Side-chain replacements in a minibinder against a universal stress protein

The target, a universal stress protein from Alphaproteobacteria: MTTRKKPIAKTKSVKKQADKRRVFLVVVDDSEELHQALYFACKRANSVNGRVALLRCIGQAEFQHWIGVGELMVEEAREEAEKLLRANSEWVHELTGEYPIVHLREGDPKTEVIDLINSEPEISILVLGANTRDENTGPLITYLISRGVSQCRVPITIVPGHLSDNDIDNVS

The starting design, a 75-residue minibinder: NPPPPFKFIIITIDPDPDDGNTYTVIVERYYRHGNKYIVERTTYRVYSRDDDDYQRLYDKVERLLRIYLRLNRNQ

The predicted pose of the binder on its target:
């Protein structure tokens, strides 16, 4: 019993799988349809060896002019945003085997999404979940499919908020 | 017999990288057929030159979202 040959490791002739990985951006909010947007983004990123990025925006409330109250509200919002991002990051890791790129910004989501896309050239697509439970699809979608589309350099994919994971698994 | 209704849609709005006034709206209709999904893809080319053109794009996409997404939810 003499032989178990170890395969020859040839590491130098293989180029990196991708010099630039495409990044699928998902906006993290409190909606139920976040689930569908994020699940879709993870499945599509996996199929093309891409990555997922998360953006959470914390808005300045109308009471920011109240000394002390505004600062406390922002700090509480930041803590909640960090918890939400951490939970969604763990789910992305479970789905893709990698942690996402995480962005936490203070500002209006309509502005911050476009600014992030413009500042991060690796972002190749924006994925949004559409509310299907009532007549209001969501203010970010409404803005982006109208005035915001002229300022957005990447495709916007809208995923219905009632899809099952199995439905999304069958999207080609 | 009429074809089966679609199960869901996915909409993508794709800006032209070379022309800031041109957009492609891609509507993918997914039909369940046994254990498979069949996709029917419809593409609209949209030219947007002013605020009225953007409002028409918004109205068209929003109407598609409301009708198709709500219909699928109620089925």
């Amino acid at each position: 019993m003499t032989t178990r040959k170890k395969p020859i490791a040839k590491t130098k002739s293989v180029k990196k799988q991708a010099d630039k990985r495409r990044v699928f951006l998902v906006v993290v909010d409190d909606s139920e349809e976040l689930h569908q947007a994020l699940y879709f983004a993870c499945k599509r990123a996996n199929s093309v060896n891409g990555r997922v990025a998360l953006l959470r925006c914390i808005g300045q409330a109308e009471f920011q002019h109240w000394i002390g109250v505004g600062e406390l509200m922002v700090e509480e919002a930041r803590e909640e945003a960090e918890k939400l991002l951490r939970a969604n990051s763990e789910w992305v890791h479970e789905l893709t085997g990698e942690y996402p790129i995480v962005h936490l910004r203070e500002g209006d989501p309509k502005t911050e999404v476009i600014d992030l896309i413009n500042s991060e050239p690796e972002i190749s697509i924006l994925v949004l979940g559409a509310n299907t439970r009532d007549e209001n699809t969501g203010p970010l979608i409404t803005y982006l499919i109208s005035r915001g589309v002229s300022q957005c350099r990447v495709p916007i994919t809208i995923v219905p908020g009632h899809l099952s994971d199995n439905d999304i698994d069958n999207v080609s | 017999n009429p074809p089966p209704p679609f199960k869901f849609i996915i909409i993508t709005i794709d800006p032209d990288p070379d022309d800031g006034n041109t957009y492609t709206v891609i509507v993918e209709r997914y039909y369940r057929h046994g254990n498979k999904y069949i996709v029917e893809r419809t593409t609209y080319r949209v030219y947007s030159r002013d605020d009225d053109d953007y409002q028409r794009l918004y109205d068209k996409v929003e109407r598609l979202l409301r009708i198709y997404l709500r219909l699928n939810r109620n089925q």

The site centres on the target strand from I156 to P160, flanked by a helix bearing I145 and V149, a loop from N131 to T137, and a tail bearing D167 and V171. The binder's first strand pairs with the target strand, through backbone hydrogen bonds from binder I11 and I13 to target I158 and I156. The binder's helix lies across target I145 and reaches the loop, while binder K7 forms a salt bridge with target D167. Residues numbered above 100 all belong to the target.

Every structure and outcome here is computed, and none is measured. Each design is made from and compared with the incumbent, the best design up to that point.

The first design carries R66Y and L69F in the binder's helix and ranks level with the start. F69 rests against target T132 and P160 as leucine does, suggesting room for a ring. Y66 gives up only the arginine's faint contact with target E135.

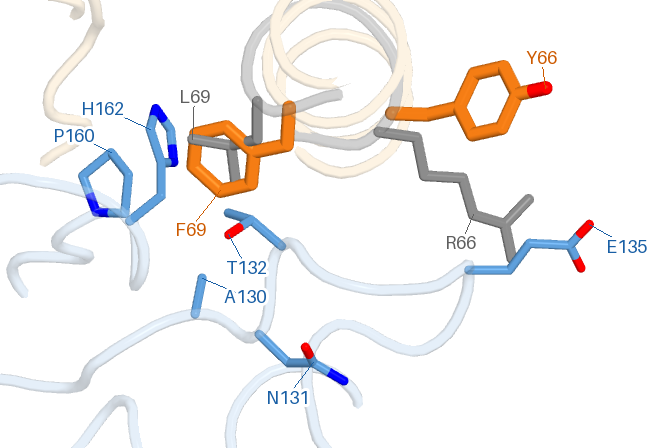
L69F and R66Y near target T132, E135 and P160, with old side chains in gray, new ones in orange and target residues in blue. Each close-up shows one of several predicted models, with close polar atoms joined by dashes; only those that persist from model to model count as bonds in the text.

With I9L, Y30R, Y58T and R70K, predicted affinity falls sharply. Binder Y58 spans target T142, I145 and S146, whereas the small threonine reaches only I145. R30 leaves target V171 for N170, and binder K7 and Y37 both lose their bonds to target D167. Positions 9 and 70 hardly engage the target, so the thinner helix packing and the disturbed tail contacts are the likelier causes.

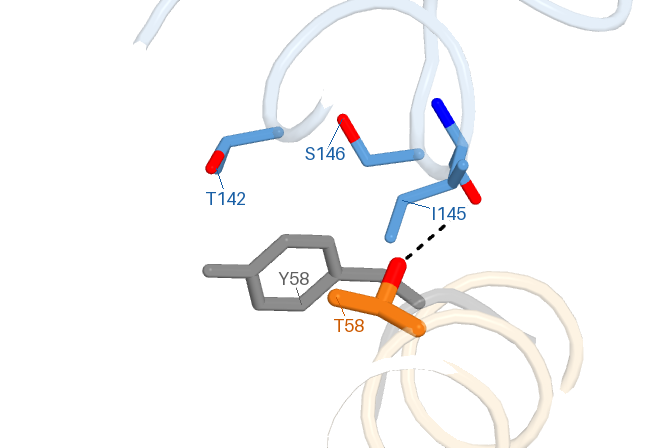
Y58T beside target T142, I145 and S146.

N1H with Y58F leaves the modelled interaction about as strong as before. Binder position 1 makes no lasting contact with either side chain. F58 stays on target T142 and I145 but lets go of S146, which suggests that the tyrosine hydroxyl is dispensable.

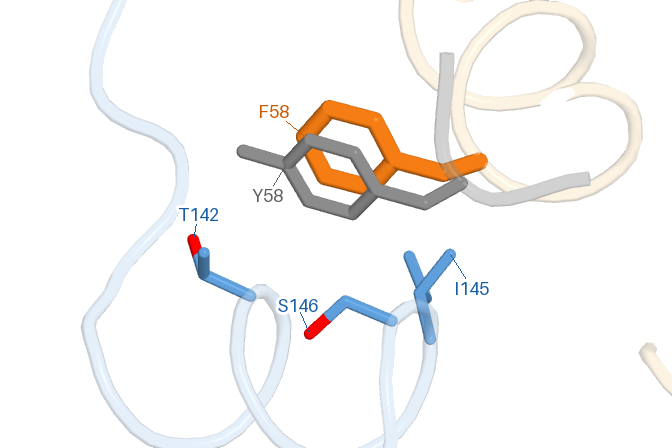
Y58F with target T142, I145 and S146.

The ranking also holds steady under R32N and R73E. Binder R32 only grazes target N166, and asparagine drops that contact. E73 loses the arginine's packing and hydrogen bond at target T132, while binder R66 gains a bond to the backbone of target D134, possibly in compensation.

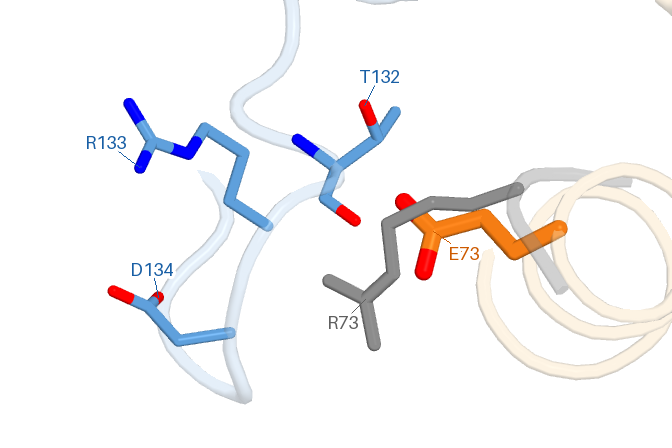
R73E next to target T132, R133 and D134.

Combining I9R, D14M, L69A and R73A ranks far worse, and the complex can no longer be placed reliably. In the incumbent, binder L69 and R73 both hold target T132, D14 lies on P155, and I9 is close to P160. Trimming both helix residues or adding charge to the pairing strand could be responsible, but no contacts are available to decide.

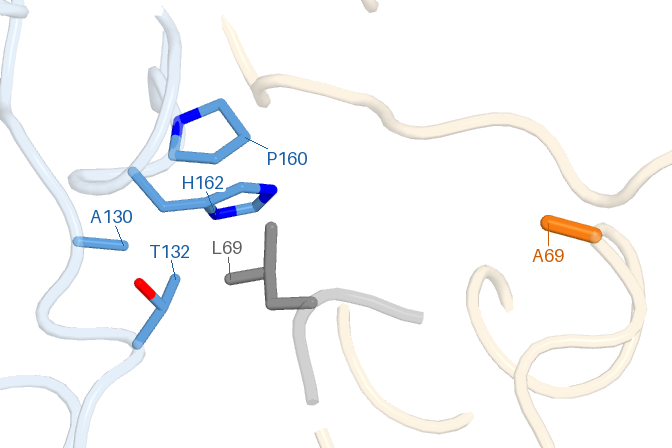
L69A laid onto the earlier design's pose, with target A130, T132, P160 and H162.

For D14M and Y23Q, predicted affinity is essentially unchanged. Binder M14 lies on target P155 just as aspartate does, so this contact seems not to need a charge. Q23 keeps the packing on target V149 and loses the hydrogen bond to the backbone of S150 at no evident net cost.

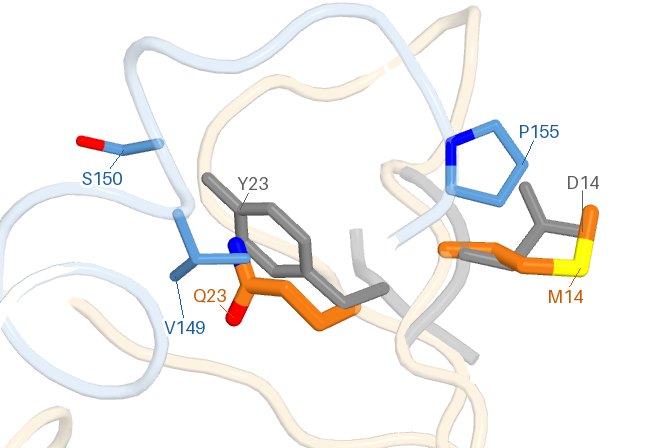
Y23Q and D14M with target V149, S150 and P155.

I9L, D14S, Y58F and L69A together rank alongside the incumbent. Binder L9 stays at the margin of target P160, S14 retains P155, F58 holds only I145, and A69 keeps T132 without P160. Since D14M and L69A each appear in a tolerated design, the earlier loss of the pose points to I9R, R73A or the combination.

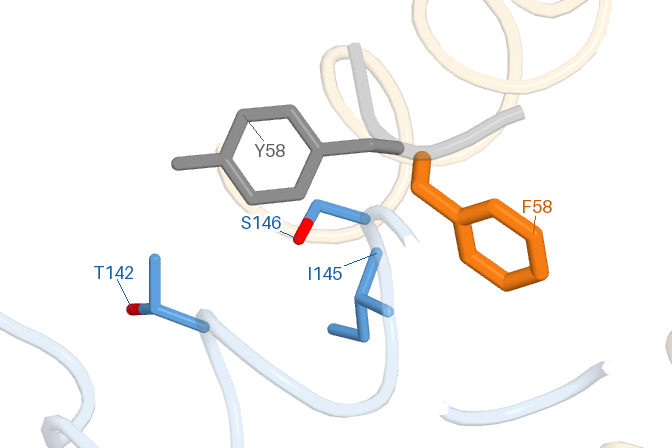
Y58F near target T142, I145 and S146.

With E62D and R66K, the modelled interaction gets stronger. Binder E62 lies against the hydrophobic target I145, an unrewarding place for an acid, whereas the shorter aspartate hydrogen-bonds to target T137. K66 turns the arginine's faint contact with target E135 into packing, a salt bridge and a backbone hydrogen bond. The pair appears to fasten the helix to the target loop, though their shares cannot be separated. Both replacements are carried forward in the new incumbent.

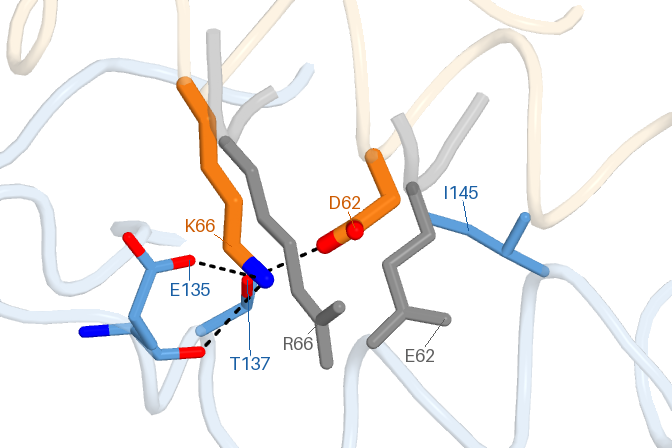
R66K and E62D with target E135, T137 and I145.

The set I10V, P15S, Y58L and Y68F brings a steep drop in predicted affinity. Binder V10 settles on target F40, and F68 moves from T132 toward P160 and L163. S15 abandons the proline's contacts with target R153, V154 and P155 for V149, while L58 no longer reaches T142. Binder K7 also loses its salt bridge. The new contacts apparently fail to repay these losses, but no single replacement can be blamed.

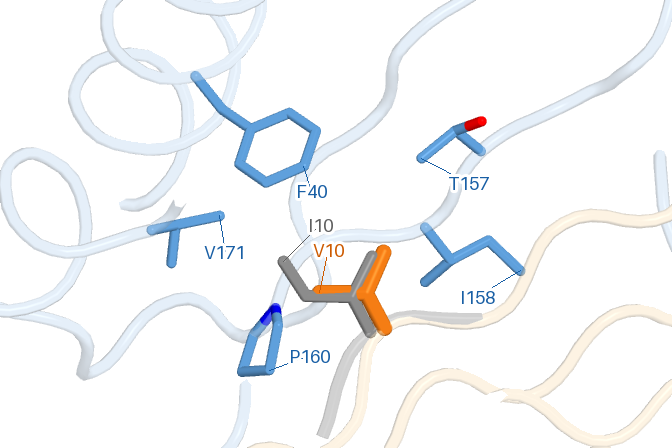
I10V among target F40, T157, I158, P160 and V171.

Y37M with L69I ranks worse. Methionine keeps binder position 37 on target N170 but has no hydroxyl to bond with D167. In this incumbent L69 lies along target R133, D134 and E135, whereas the branched isoleucine sits on T132, and binder K66 loses its backbone bond to E135. Either loss may matter, and a new salt bridge from binder R70 to E135 does not make up the difference.

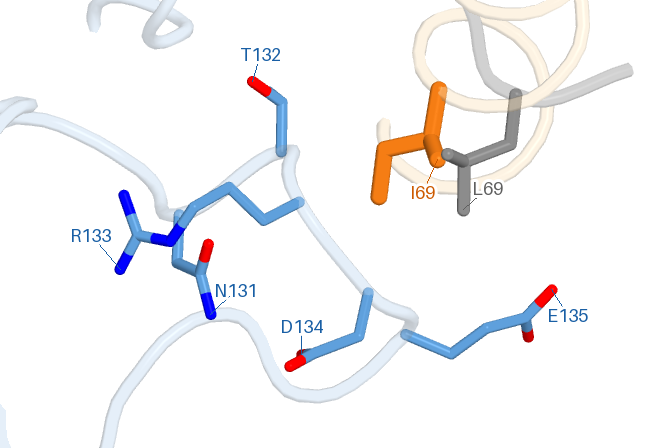
L69I beside the target loop from N131 to E135.

The modelled interaction weakens with K7Q and L69M. Neutral glutamine at binder position 7 loses the salt bridge to target D167 and finds no other partner. M69 moves off the R133 to E135 stretch onto target T132 and H162. Both the missing charge pair and the looser hold on the loop are plausible causes.

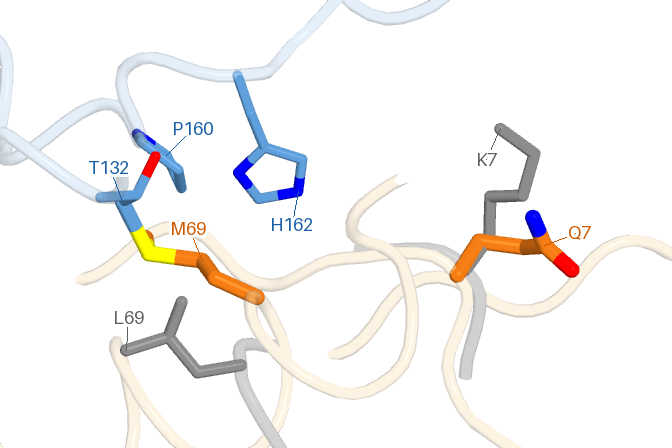
L69M and K7Q, with the old binder laid onto the new pose and target T132, P160 and H162 drawn.

Predicted affinity falls with K7V and L57F. Valine likewise forfeits the bridge to target D167, this time with binder L69 retained, which strengthens the case for lysine. F57 packs more fully on target I145 and V149 than leucine does, but binder I13 loses I145 and Y54 loses S146 and V149, so the ring may simply displace its neighbours.

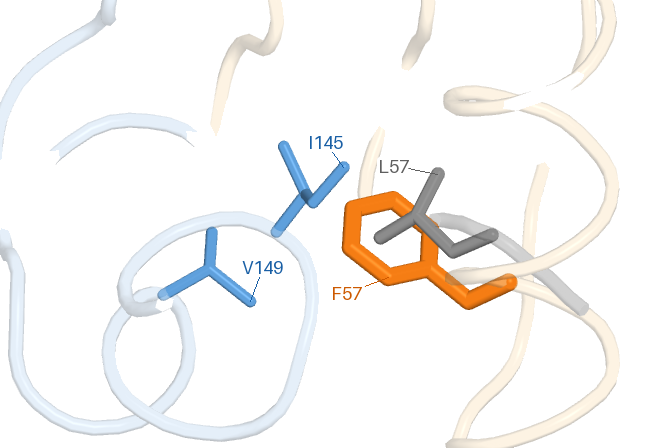
L57F against target I145 and V149.

Y30R and Y68N make no clear difference to the ranking. Binder R30 exchanges packing on target V171 for contact with N170 and a salt bridge to D167. N68 keeps target H162 and trades T132 for P160. Neither tyrosine seems essential, and Y30R alone is unlikely to explain the large fall in the second design.

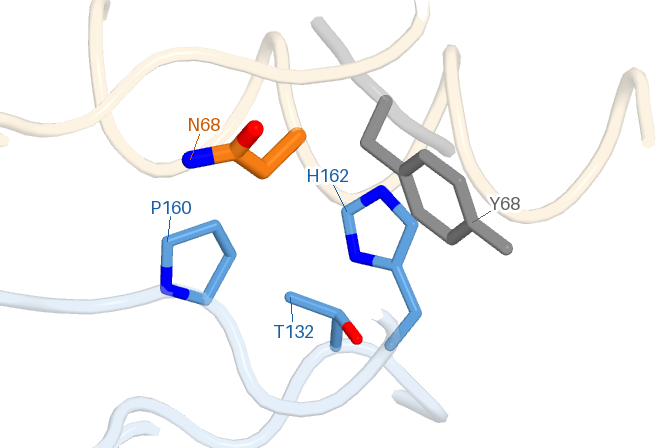
Y68N with target T132, P160 and H162.

A design with T12S, Y23W, Y30D and V61R ranks far worse and yields no trustworthy complex. In the incumbent, these binder positions contact target T157, V149, V171 and I145, respectively. Arginine at 61 would put a charge against a hydrophobic side chain, and aspartate at 30 might repel target D167, but without a pose both explanations are conjecture.

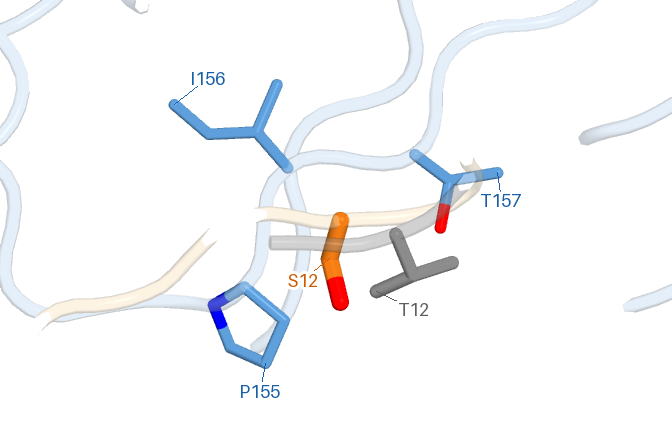
T12S laid onto the earlier design's pose, with target P155, I156 and T157.

Under I9P, V25L, Y54G and Y58F, predicted affinity rises. Binder P9 packs on target P160, which isoleucine only brushes, and position 25 stays out of the interface. G54 gives up the tyrosine's packing on target S146, V149 and S150. F58 shifts from S146 to T137 while keeping T142 and I145, and binder L57 and L65 gain contacts with target I145 and P160, respectively. Removing the bulk at 54 may let the helix settle differently. Y58F brings no gain in earlier designs, so the benefit probably lies with the other replacements or the combination. All four pass into the new incumbent.

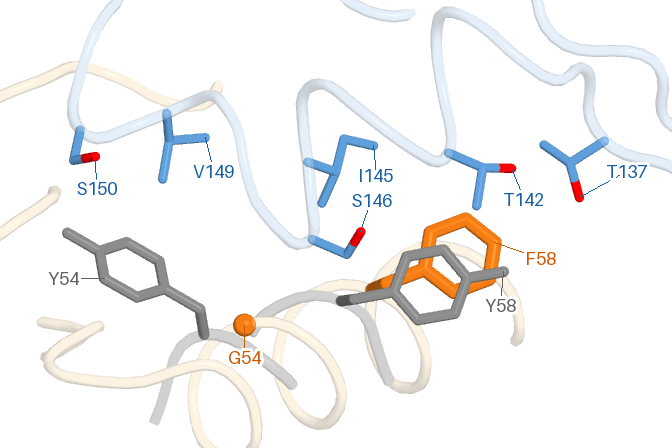
Y58F and Y54G with target T137, T142, I145, S146, V149 and S150.

With Q55E and L69D, the design ranks worse. Binder E55 forms a salt bridge with target R147, where glutamine only skims S146, and D69 forms another with R133. However, position 69 loses its contact with target D134, and binder I11 stops packing on I158. The bridges may not repay the cost of stripping water from the acids, particularly beside the acidic D134 and E135.

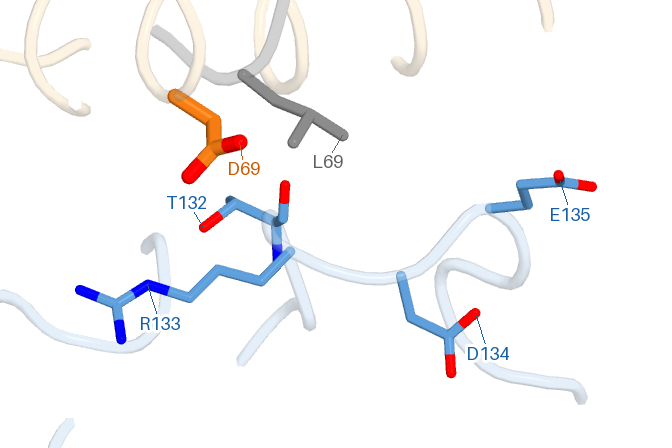
L69D beside target T132, R133, D134 and E135.

The modelled interaction gets much weaker with K7R, D14E, Y23F and Y30I. Binder R7 keeps its charge but misses target D167, and E14 stays on P155. F23 and I30 still pack on target V149 and V171, but lose the tyrosines' hydrogen bonds to the backbone of V149, S150 and S172. Binder F8, P9 and I11 also shed packing contacts. Positions 23 and 30 tolerate other replacements earlier, so the lost salt bridge and accumulated smaller losses seem the better explanation.

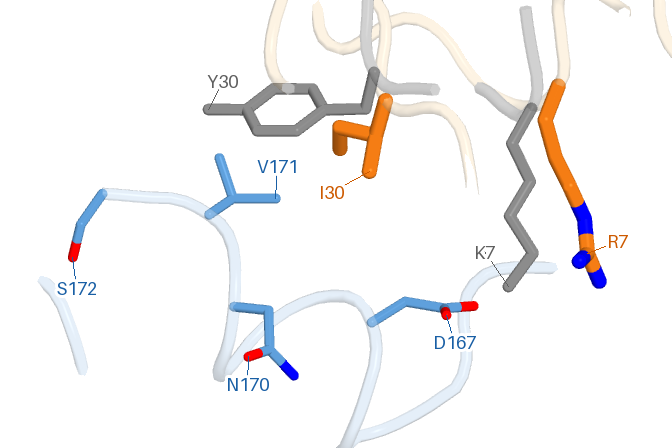
Y30I and K7R near target D167, N170, V171 and S172.

The best design overall carries I9P, V25L, Y54G, Y58F, E62D and R66K. It ranks far better than the start, and its interface is predicted with confidence.

Final sequence: NPPPPFKFPIITIDPDPDDGNTYTLIVERYYRHGNKYIVERTTYRVYSRDDDDGQRLFDKVDRLLKIYLRLNRNQ

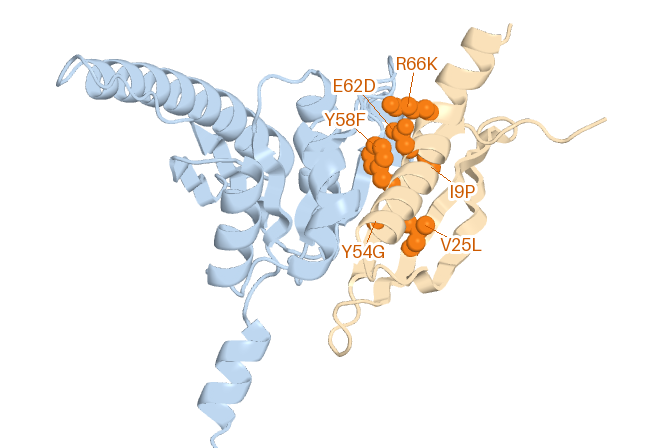
The whole final complex, with the target in pale blue, the binder in pale orange and side chains that differ from the start as orange spheres.

The predictions favor a binder that pairs with the target strand through I11 and I13, with T12 bonded to target T157 and nonpolar side chains at 8, 9, 10 and 15 packed alongside. They favor lysine at 7 and a hydrogen-bonding tyrosine at 37 facing target D167. Every modelled complex that loses the K7 bridge ranks worse, although always with other changes present.

On the helix, the predictions favor hydrophobic residues at 57, 58 and 61 around target I145, with an aromatic ring at 58, and leucine at 65 over I158 and P160. The target loop is best served by D62 and K66 together, hydrogen-bonded to T137 and the loop backbone, with L69 beside them. Binder positions 14, 32 and 68 appear more permissive, and 54 needs no large side chain. The changes to avoid, on this joint evidence, are replacing K7, losing the ring at 58, moving L69 off the loop once D62 and K66 are present, and placing arginine at 9 or 61.